# Mutating a nanobody against a Hexamita inflata peptidylprolyl isomerase

The target is a peptidylprolyl isomerase from Hexamita inflata: MISLILALQAEVVKTVVTEGNGVDYPKEGQMVTVDYIGILNNEEQIKVDTSEYGTALTIKLGQSWVMPGWDLCIAQMSLGEKAKCVIPNELTLGERFGKFDVIYEFTLTKIE

The starting nanobody, numbered sequentially along its chain: EVQLVESGGGLVQAGGSLRLSCVASGITVDNNPIAWYRQPPGNERDWVATINSGEITYADSVKGRFTVSRDNAKNTLYLQMNSLEPEDTATYYCWDFQYGIWGQGTLVTVSS

Predicted complex (target, then binder):
Amino acid sequence: MISLILALQAEVVKTVVTEGNGVDYPKEGQMVTVDYIGILNNEEQIKVDTSEYGTALTIKLGQSWVMPGWDLCIAQMSLGEKAKCVIPNELTLGERFGKFDVIYEFTLTKIE
Amino acid sequence: EVQLVESGGGLVQAGGSLRLSCVASGITVDNNPIAWYRQPPGNERDWVATINSGEITYADSVKGRFTVSRDNAKNTLYLQMNSLEPEDTATYYCWDFQYGIWGQGTLVTVSS
Repeated sequence: MISLILALQAEVVKTVVTEGNGVDYPKEGQMVTVDYIGILNNEEQIKVDTSEYGTALTIKLGQSWVMPGWDLCIAQMSLGEKAKCVIPNELTLGERFGKFDVIYEFTLTKIE
Repeated sequence: EVQLVESGGGLVQAGGSLRLSCVASGITVDNNPIAWYRQPPGNERDWVATINSGEITYADSVKGRFTVSRDNAKNTLYLQMNSLEPEDTATYYCWDFQYGIWGQGTLVTVSS
């Protein structure tokens, strides 16, 4: 019983890099478009992910298209915001990141 | 190693139909979110459709004309494109959300 509560309380830590408009926040089920850079949260800070060829990614927020940490972070961003999010490993997807937390820098470019 | 390979592109008359294939290896199309994107000449890649856990979401511009399906035995995702218009001319890519992998793309040209 107690360990279930701990799993449900895993959280991302978001830091604003560039403020968004402060009024338009995406809701679960909305389509959002983001640019992103992902880095392992280790001393080497190895880049492990990036939007390639200028292609921003379109996702349906909160619908498990992406790792839980993405959904949690992007839901806290307003339109136009750039933010860094430290995502605990348990909120990532599988072995791709080993046991490391990851840091994603997102830019929220569109909400539909 | 994760790999996506698109095929089935070609030249087609407006109003015609075409079926694209995305063959996956190293992942299963059944259990991973996978999307179709397209890149019109001189433009950025635009989201077309995503399948996740049997649910399919389409961009408004293709709803009713395009259909995503899969063949789990062949580990293949399909994009059936009907009522094609010149504006559908693009290189079509499949994208794997879990690994962040693009295929090499297949060109569709719709002539008027």

Every structure and binding outcome here comes from computation, not experiment.

## Round 1: T50L

Which tag fits the T50L variant: better, worse or tie?

Prediction: Worse, by far. In the starting design, our first template, T50 of CDR2 rests against the target's W65. Leucine yields no reliable pose, perhaps because the larger side chain lacks room.

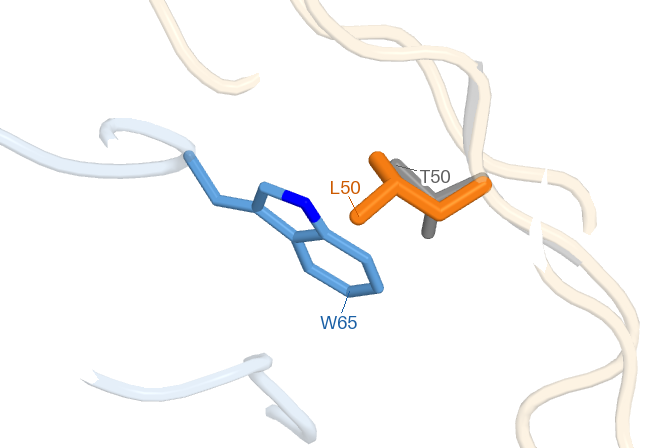
T50L overlaid on the template's pose near target W65, with the old side chain gray, the new one orange and target residues blue. Each close-up shows one of several predicted models, with close polar atoms joined by dashes; the description keeps to bonds found in a majority of the models.

## Round 2: T50P and F97W

How is binding affected by T50P together with F97W?

Prediction: Very negatively. F97, in CDR3, lies against the target's hydrophobic L57, I59, W65 and V66. The double mutant cannot be placed with confidence. Proline may distort the backbone or tryptophan may be too large; we cannot separate them.

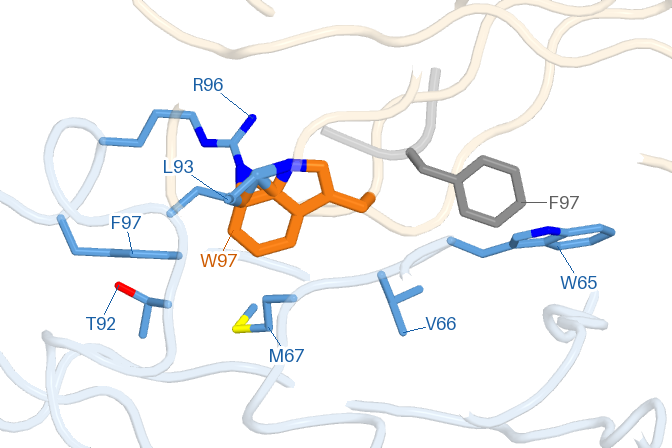
F97W with target residues including W65, V66, L93 and R96.

## Round 3: F97Y

Does F97Y make the association less stable?

Prediction: No, it becomes more stable. Tyrosine keeps the ring against the target's I59 and W65 and, although contact with L57 and V66 drops away, adds a hydrogen bond to the backbone of T58. Its hydroxyl probably anchors the ring. Y97 enters the template.

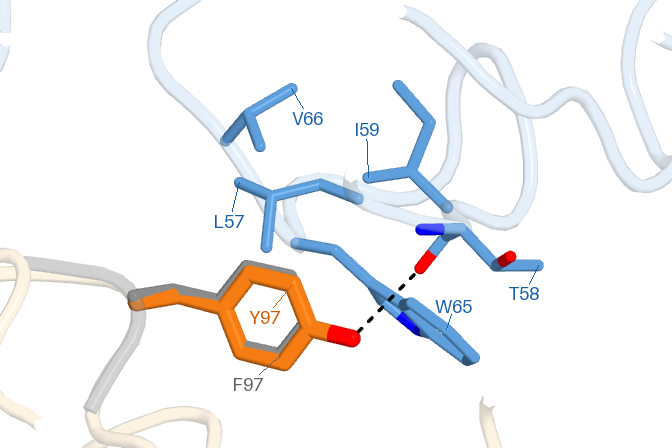
F97Y with target L57, T58, I59, W65 and V66.

## Round 4: Y97N

Is the Y97N variant a stronger binder?

Prediction: No, much weaker, with no dependable pose. Asparagine can form hydrogen bonds, but it is short and polar, a poor substitute for a ring lying against the target's I59 and W65.

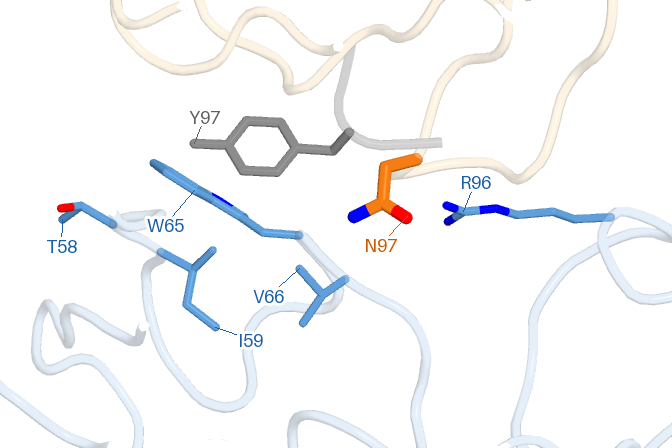
Y97N with target T58, I59, W65, V66 and R96.

## Round 5: Y97V

Is Y97V better, worse or a tie?

Prediction: Far worse, and the binding mode is uncertain. Valine is hydrophobic, but it probably covers too little of the target's I59 and W65, and its side chain cannot hydrogen-bond to T58.

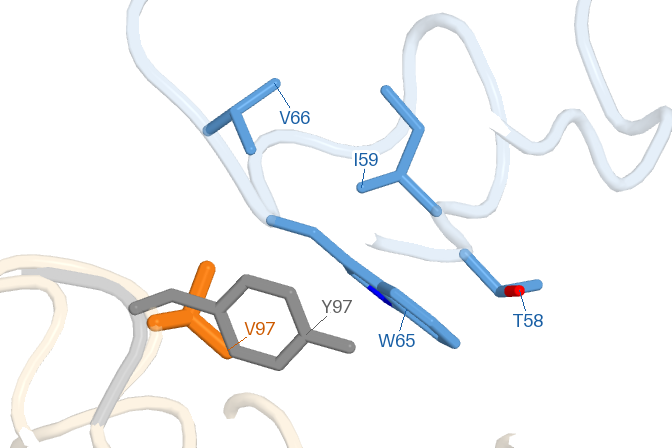
Y97V overlaid on the template's pose, with target T58, I59, W65 and V66.

## Round 6: N52R

What does N52R do to binding?

Prediction: It weakens it greatly. N52, in CDR2, hydrogen-bonds to the backbone of the target's Q63 and touches W65. Arginine gives no trustworthy pose; its length, or its positive charge near the target's K60, may be responsible.

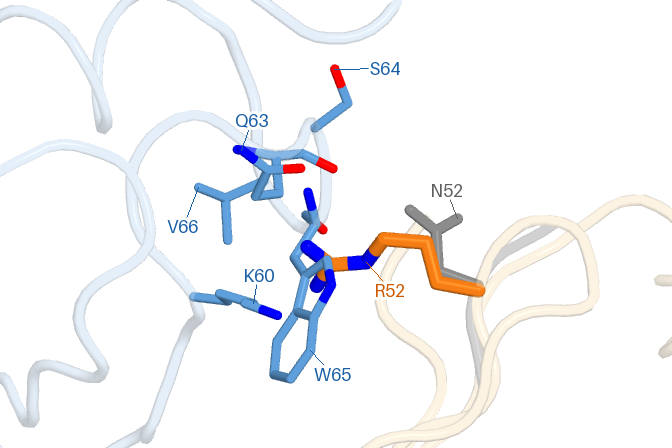
N52R overlaid on the template's pose, with target K60, Q63, S64, W65 and V66.

## Round 7: Y97R

Does Y97R destabilize the complex?

Prediction: Yes, severely, and no convincing pose emerges. Arginine has ample reach, but it would bring a charge to the hydrophobic surface around the target's I59 and W65.

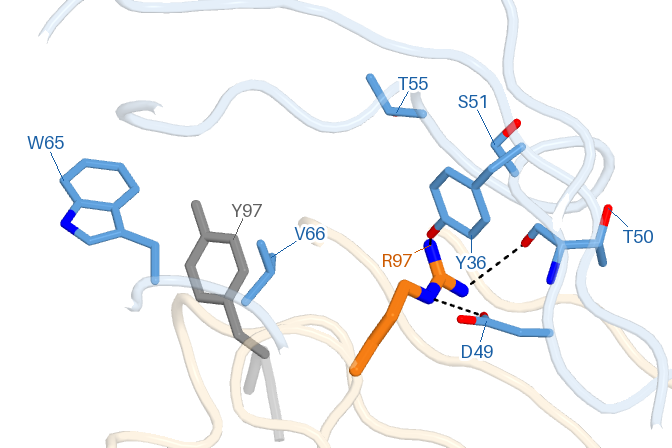
Y97R with target residues including Y36, D49, W65 and V66.

## Round 8: Y99P and G100S

Do Y99P and G100S together make a stronger binder?

Prediction: No, a weaker one. Both CDR3 residues only graze the target's R96 in the template, as does the new proline. Serine gains a hydrogen bond to the target's D49, but the backbone of binder Q98 loses its bond to R96. The loop may have shifted, through either mutation.

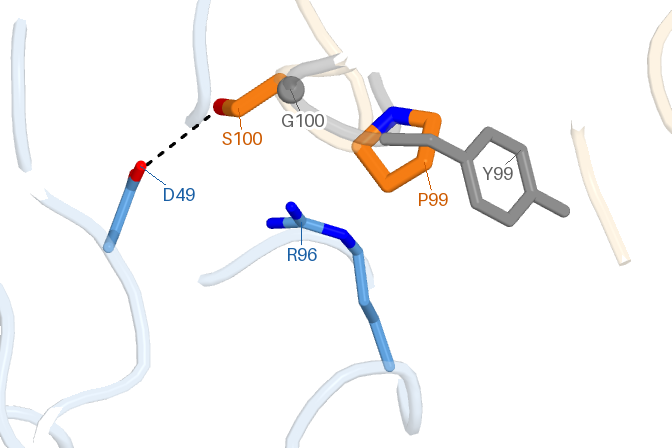
Y99P and G100S with target D49 and R96.

## Round 9: Q98A

How should we tag Q98A: better, worse or tie?

Prediction: Far worse, with no reliable pose. Q98, in CDR3, bonds to the target's R96 through its backbone, which alanine also has, so the contacts do not explain this result.

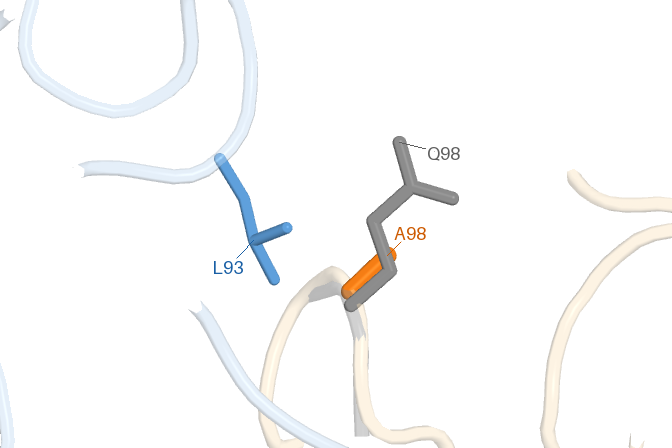
Q98A overlaid on the template's pose, with target L93.

## Round 10: Y97H

How is binding affected by Y97H?

Prediction: Negatively. Histidine still lies against the target's W65 and hydrogen-bonds to its backbone, but loses I59 and the T58 bond. Binder Q98 also lets go of the target's R96. The smaller ring seems to do only part of tyrosine's job.

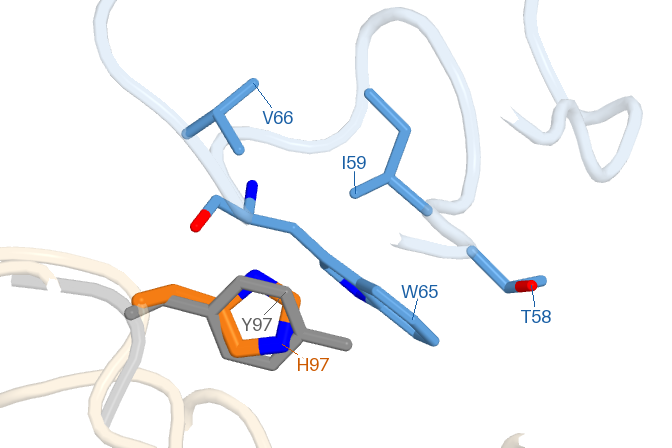
Y97H with target T58, I59, W65 and V66.

## Round 11: T57D

Does T57D make the association less stable?

Prediction: No, stability rises. T57, in CDR2, touches the target's M31 and W65. Aspartate gives up M31, keeps W65 and forms a salt bridge with the target's K60. That charge pairing likely explains the gain, and D57 joins the template.

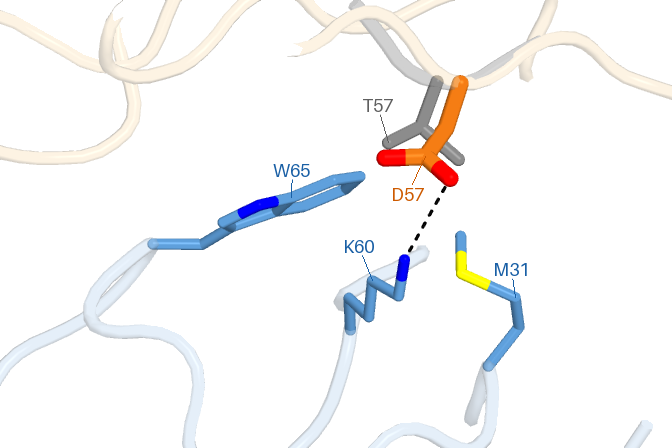
T57D with target M31, K60 and W65.

## Round 12: Y97I

Does the Y97I variant bind more strongly?

Prediction: No, far more weakly. Isoleucine holds on to the target's L57 and W65 but loses I59 and the T58 hydrogen bond. A new bond from binder Q98 to the backbone of target S64 does not compensate. Hydrophobicity alone appears insufficient.

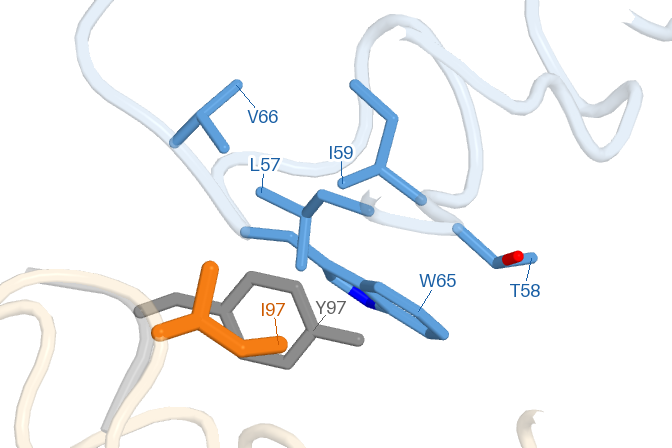
Y97I with target L57, T58, I59, W65 and V66.

## Round 13: T50W

Better, worse or tie: where does T50W fall?

Prediction: Worse, by a wide margin. Tryptophan could in principle stack on the target's W65, yet no credible pose results. As with leucine, the space threonine occupies seems too tight.

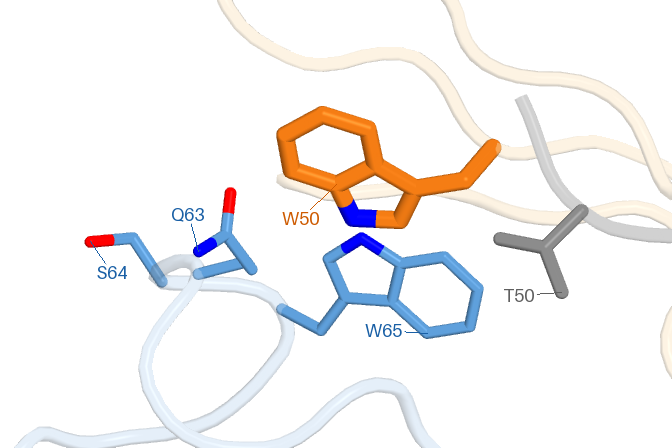
T50W with target Q63, S64 and W65.

## Round 14: D57E

How does binding respond to D57E?

Prediction: It hardly changes. Glutamate preserves the packing on the target's K60 and W65 and the salt bridge, suggesting that charge matters more than length. Elsewhere, binder D60 comes near the like-charged target E112. The template keeps D57.

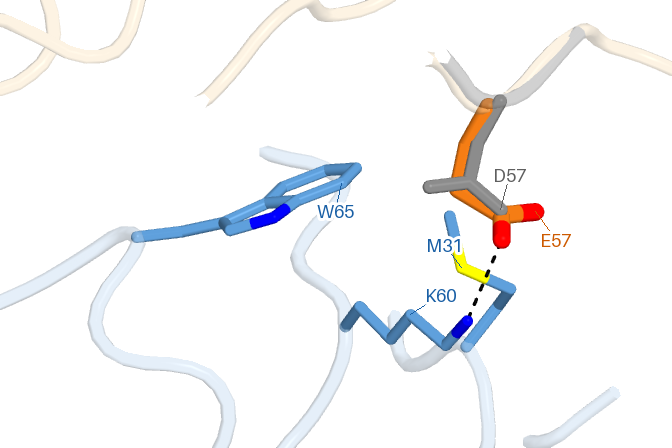
D57E with target M31, K60 and W65.

## Round 15: T50S

Is the complex less stable with T50S?

Prediction: Yes, it is. Serine still touches the target's W65, so the contacts show no obvious loss. Threonine's extra methyl group may simply make a snugger fit.

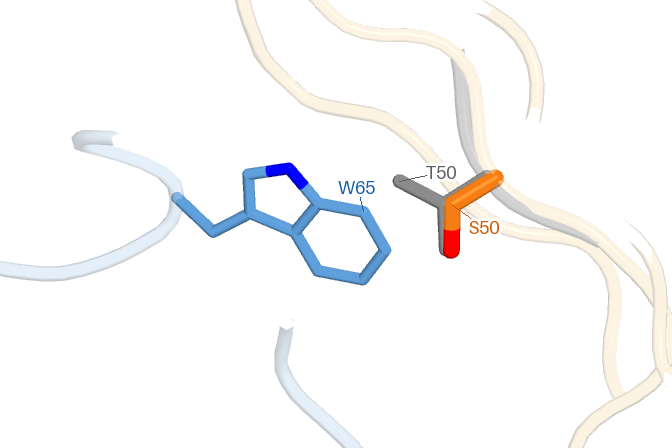
T50S with target W65.

## Round 16: G100F

Is the G100F variant a stronger binder?

Prediction: Yes, stronger. Where glycine only brushes the target's R96, phenylalanine nestles among Y36, D49, L57, W70 and R96. Filling this partly aromatic hollow apparently outweighs the contacts that binder framework residues R45 and W102 lose with target Y53. F100 goes into the template.

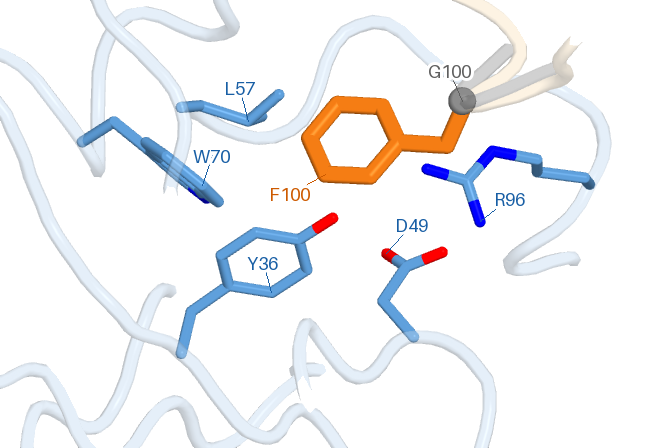
G100F with target Y36, D49, L57, W70 and R96.

## Round 17: Y97T

Which label suits Y97T: better, worse or tie?

Prediction: Much worse. Threonine touches the target's L57 and hydrogen-bonds to the W65 backbone, but forfeits the T58 bond and the packing on I59, W65 and V66. Binder F100 also loses target L57. A hydroxyl without the ring does not seem enough.

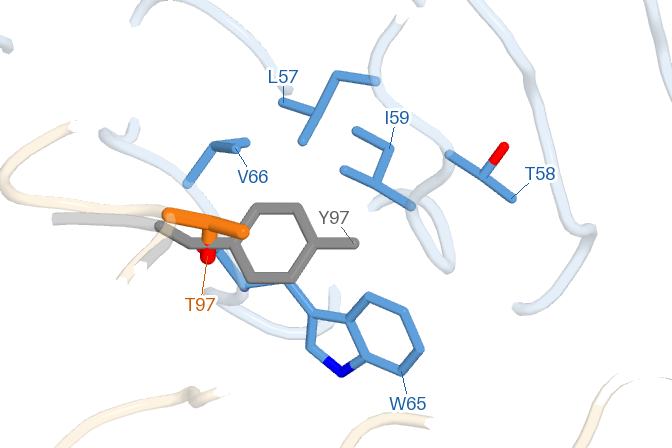
Y97T with target L57, T58, I59, W65 and V66.

## Round 18: N52H and Q98A

How is binding affected by N52H together with Q98A?

Prediction: Positively, and both enter the template. Histidine retains asparagine's contacts with the target's Q63 and W65 and adds a hydrogen bond to the S64 backbone. Alanine loses the bond Q98 now makes to the target's W65 backbone and scarcely reaches R96.

Histidine's new bond is a plausible cause, but N52H is never tested alone. Q98A fares badly in round 9, on a template lacking D57 and F100, so its effect may depend on its surroundings.

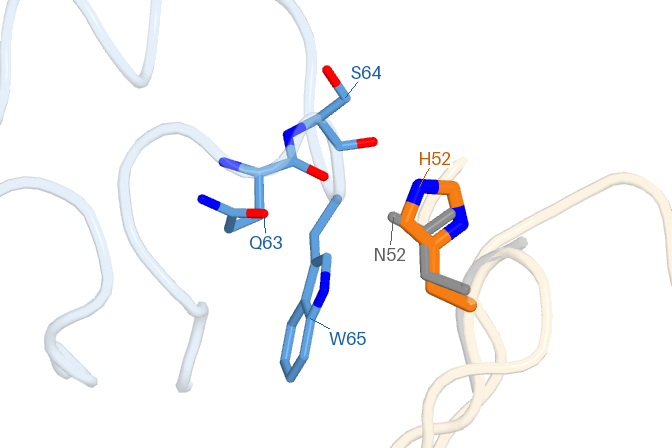
N52H with target Q63, S64 and W65.

## The resulting design

The best design carries N52H, T57D, F97Y, Q98A and G100F: EVQLVESGGGLVQAGGSLRLSCVASGITVDNNPIAWYRQPPGNERDWVATIHSGEIDYADSVKGRFTVSRDNAKNTLYLQMNSLEPEDTATYYCWDYAYFIWGQGTLVTVSS

It is predicted to bind far better than the starting nanobody, with a confidently modelled interface.

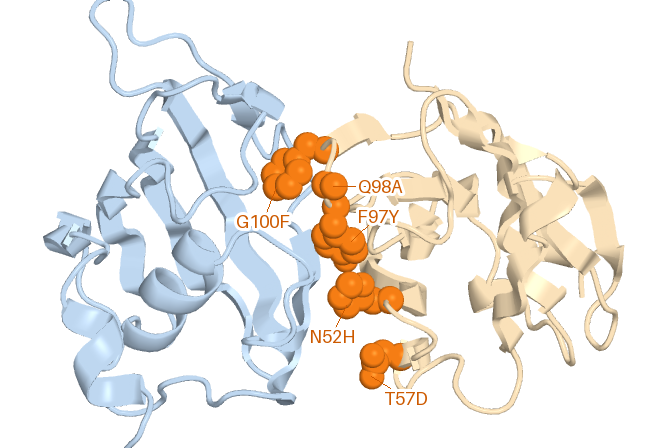
The final complex, with the target pale blue, the binder pale orange and side chains that differ from the start as orange spheres.

## What does this target want from a binder?

The predictions favor surrounding the target's W65, here with binder P33, W47, T50, H52, D57 and Y97. Alongside, binder Y37, W95 and W102 cover the target's L57, and Y37 hydrogen-bonds to the T58 backbone, though these residues are never varied.

At binder position 97 they favor tyrosine, whose ring covers the target's I59 and W65 while its hydroxyl can reach the T58 backbone. Position 100 benefits from phenylalanine in the hollow by the target's Y36 and W70, and position 57 from either acidic residue facing K60. Position 50 does best with threonine. Position 52 suits a moderately sized hydrogen-bonding residue, with histidine favored in the company of A98.

The predictions argue against non-aromatic residues or histidine at 97, larger side chains or serine at 50, arginine at 52, the P99 and S100 pair, and assuming that A98 helps on its own.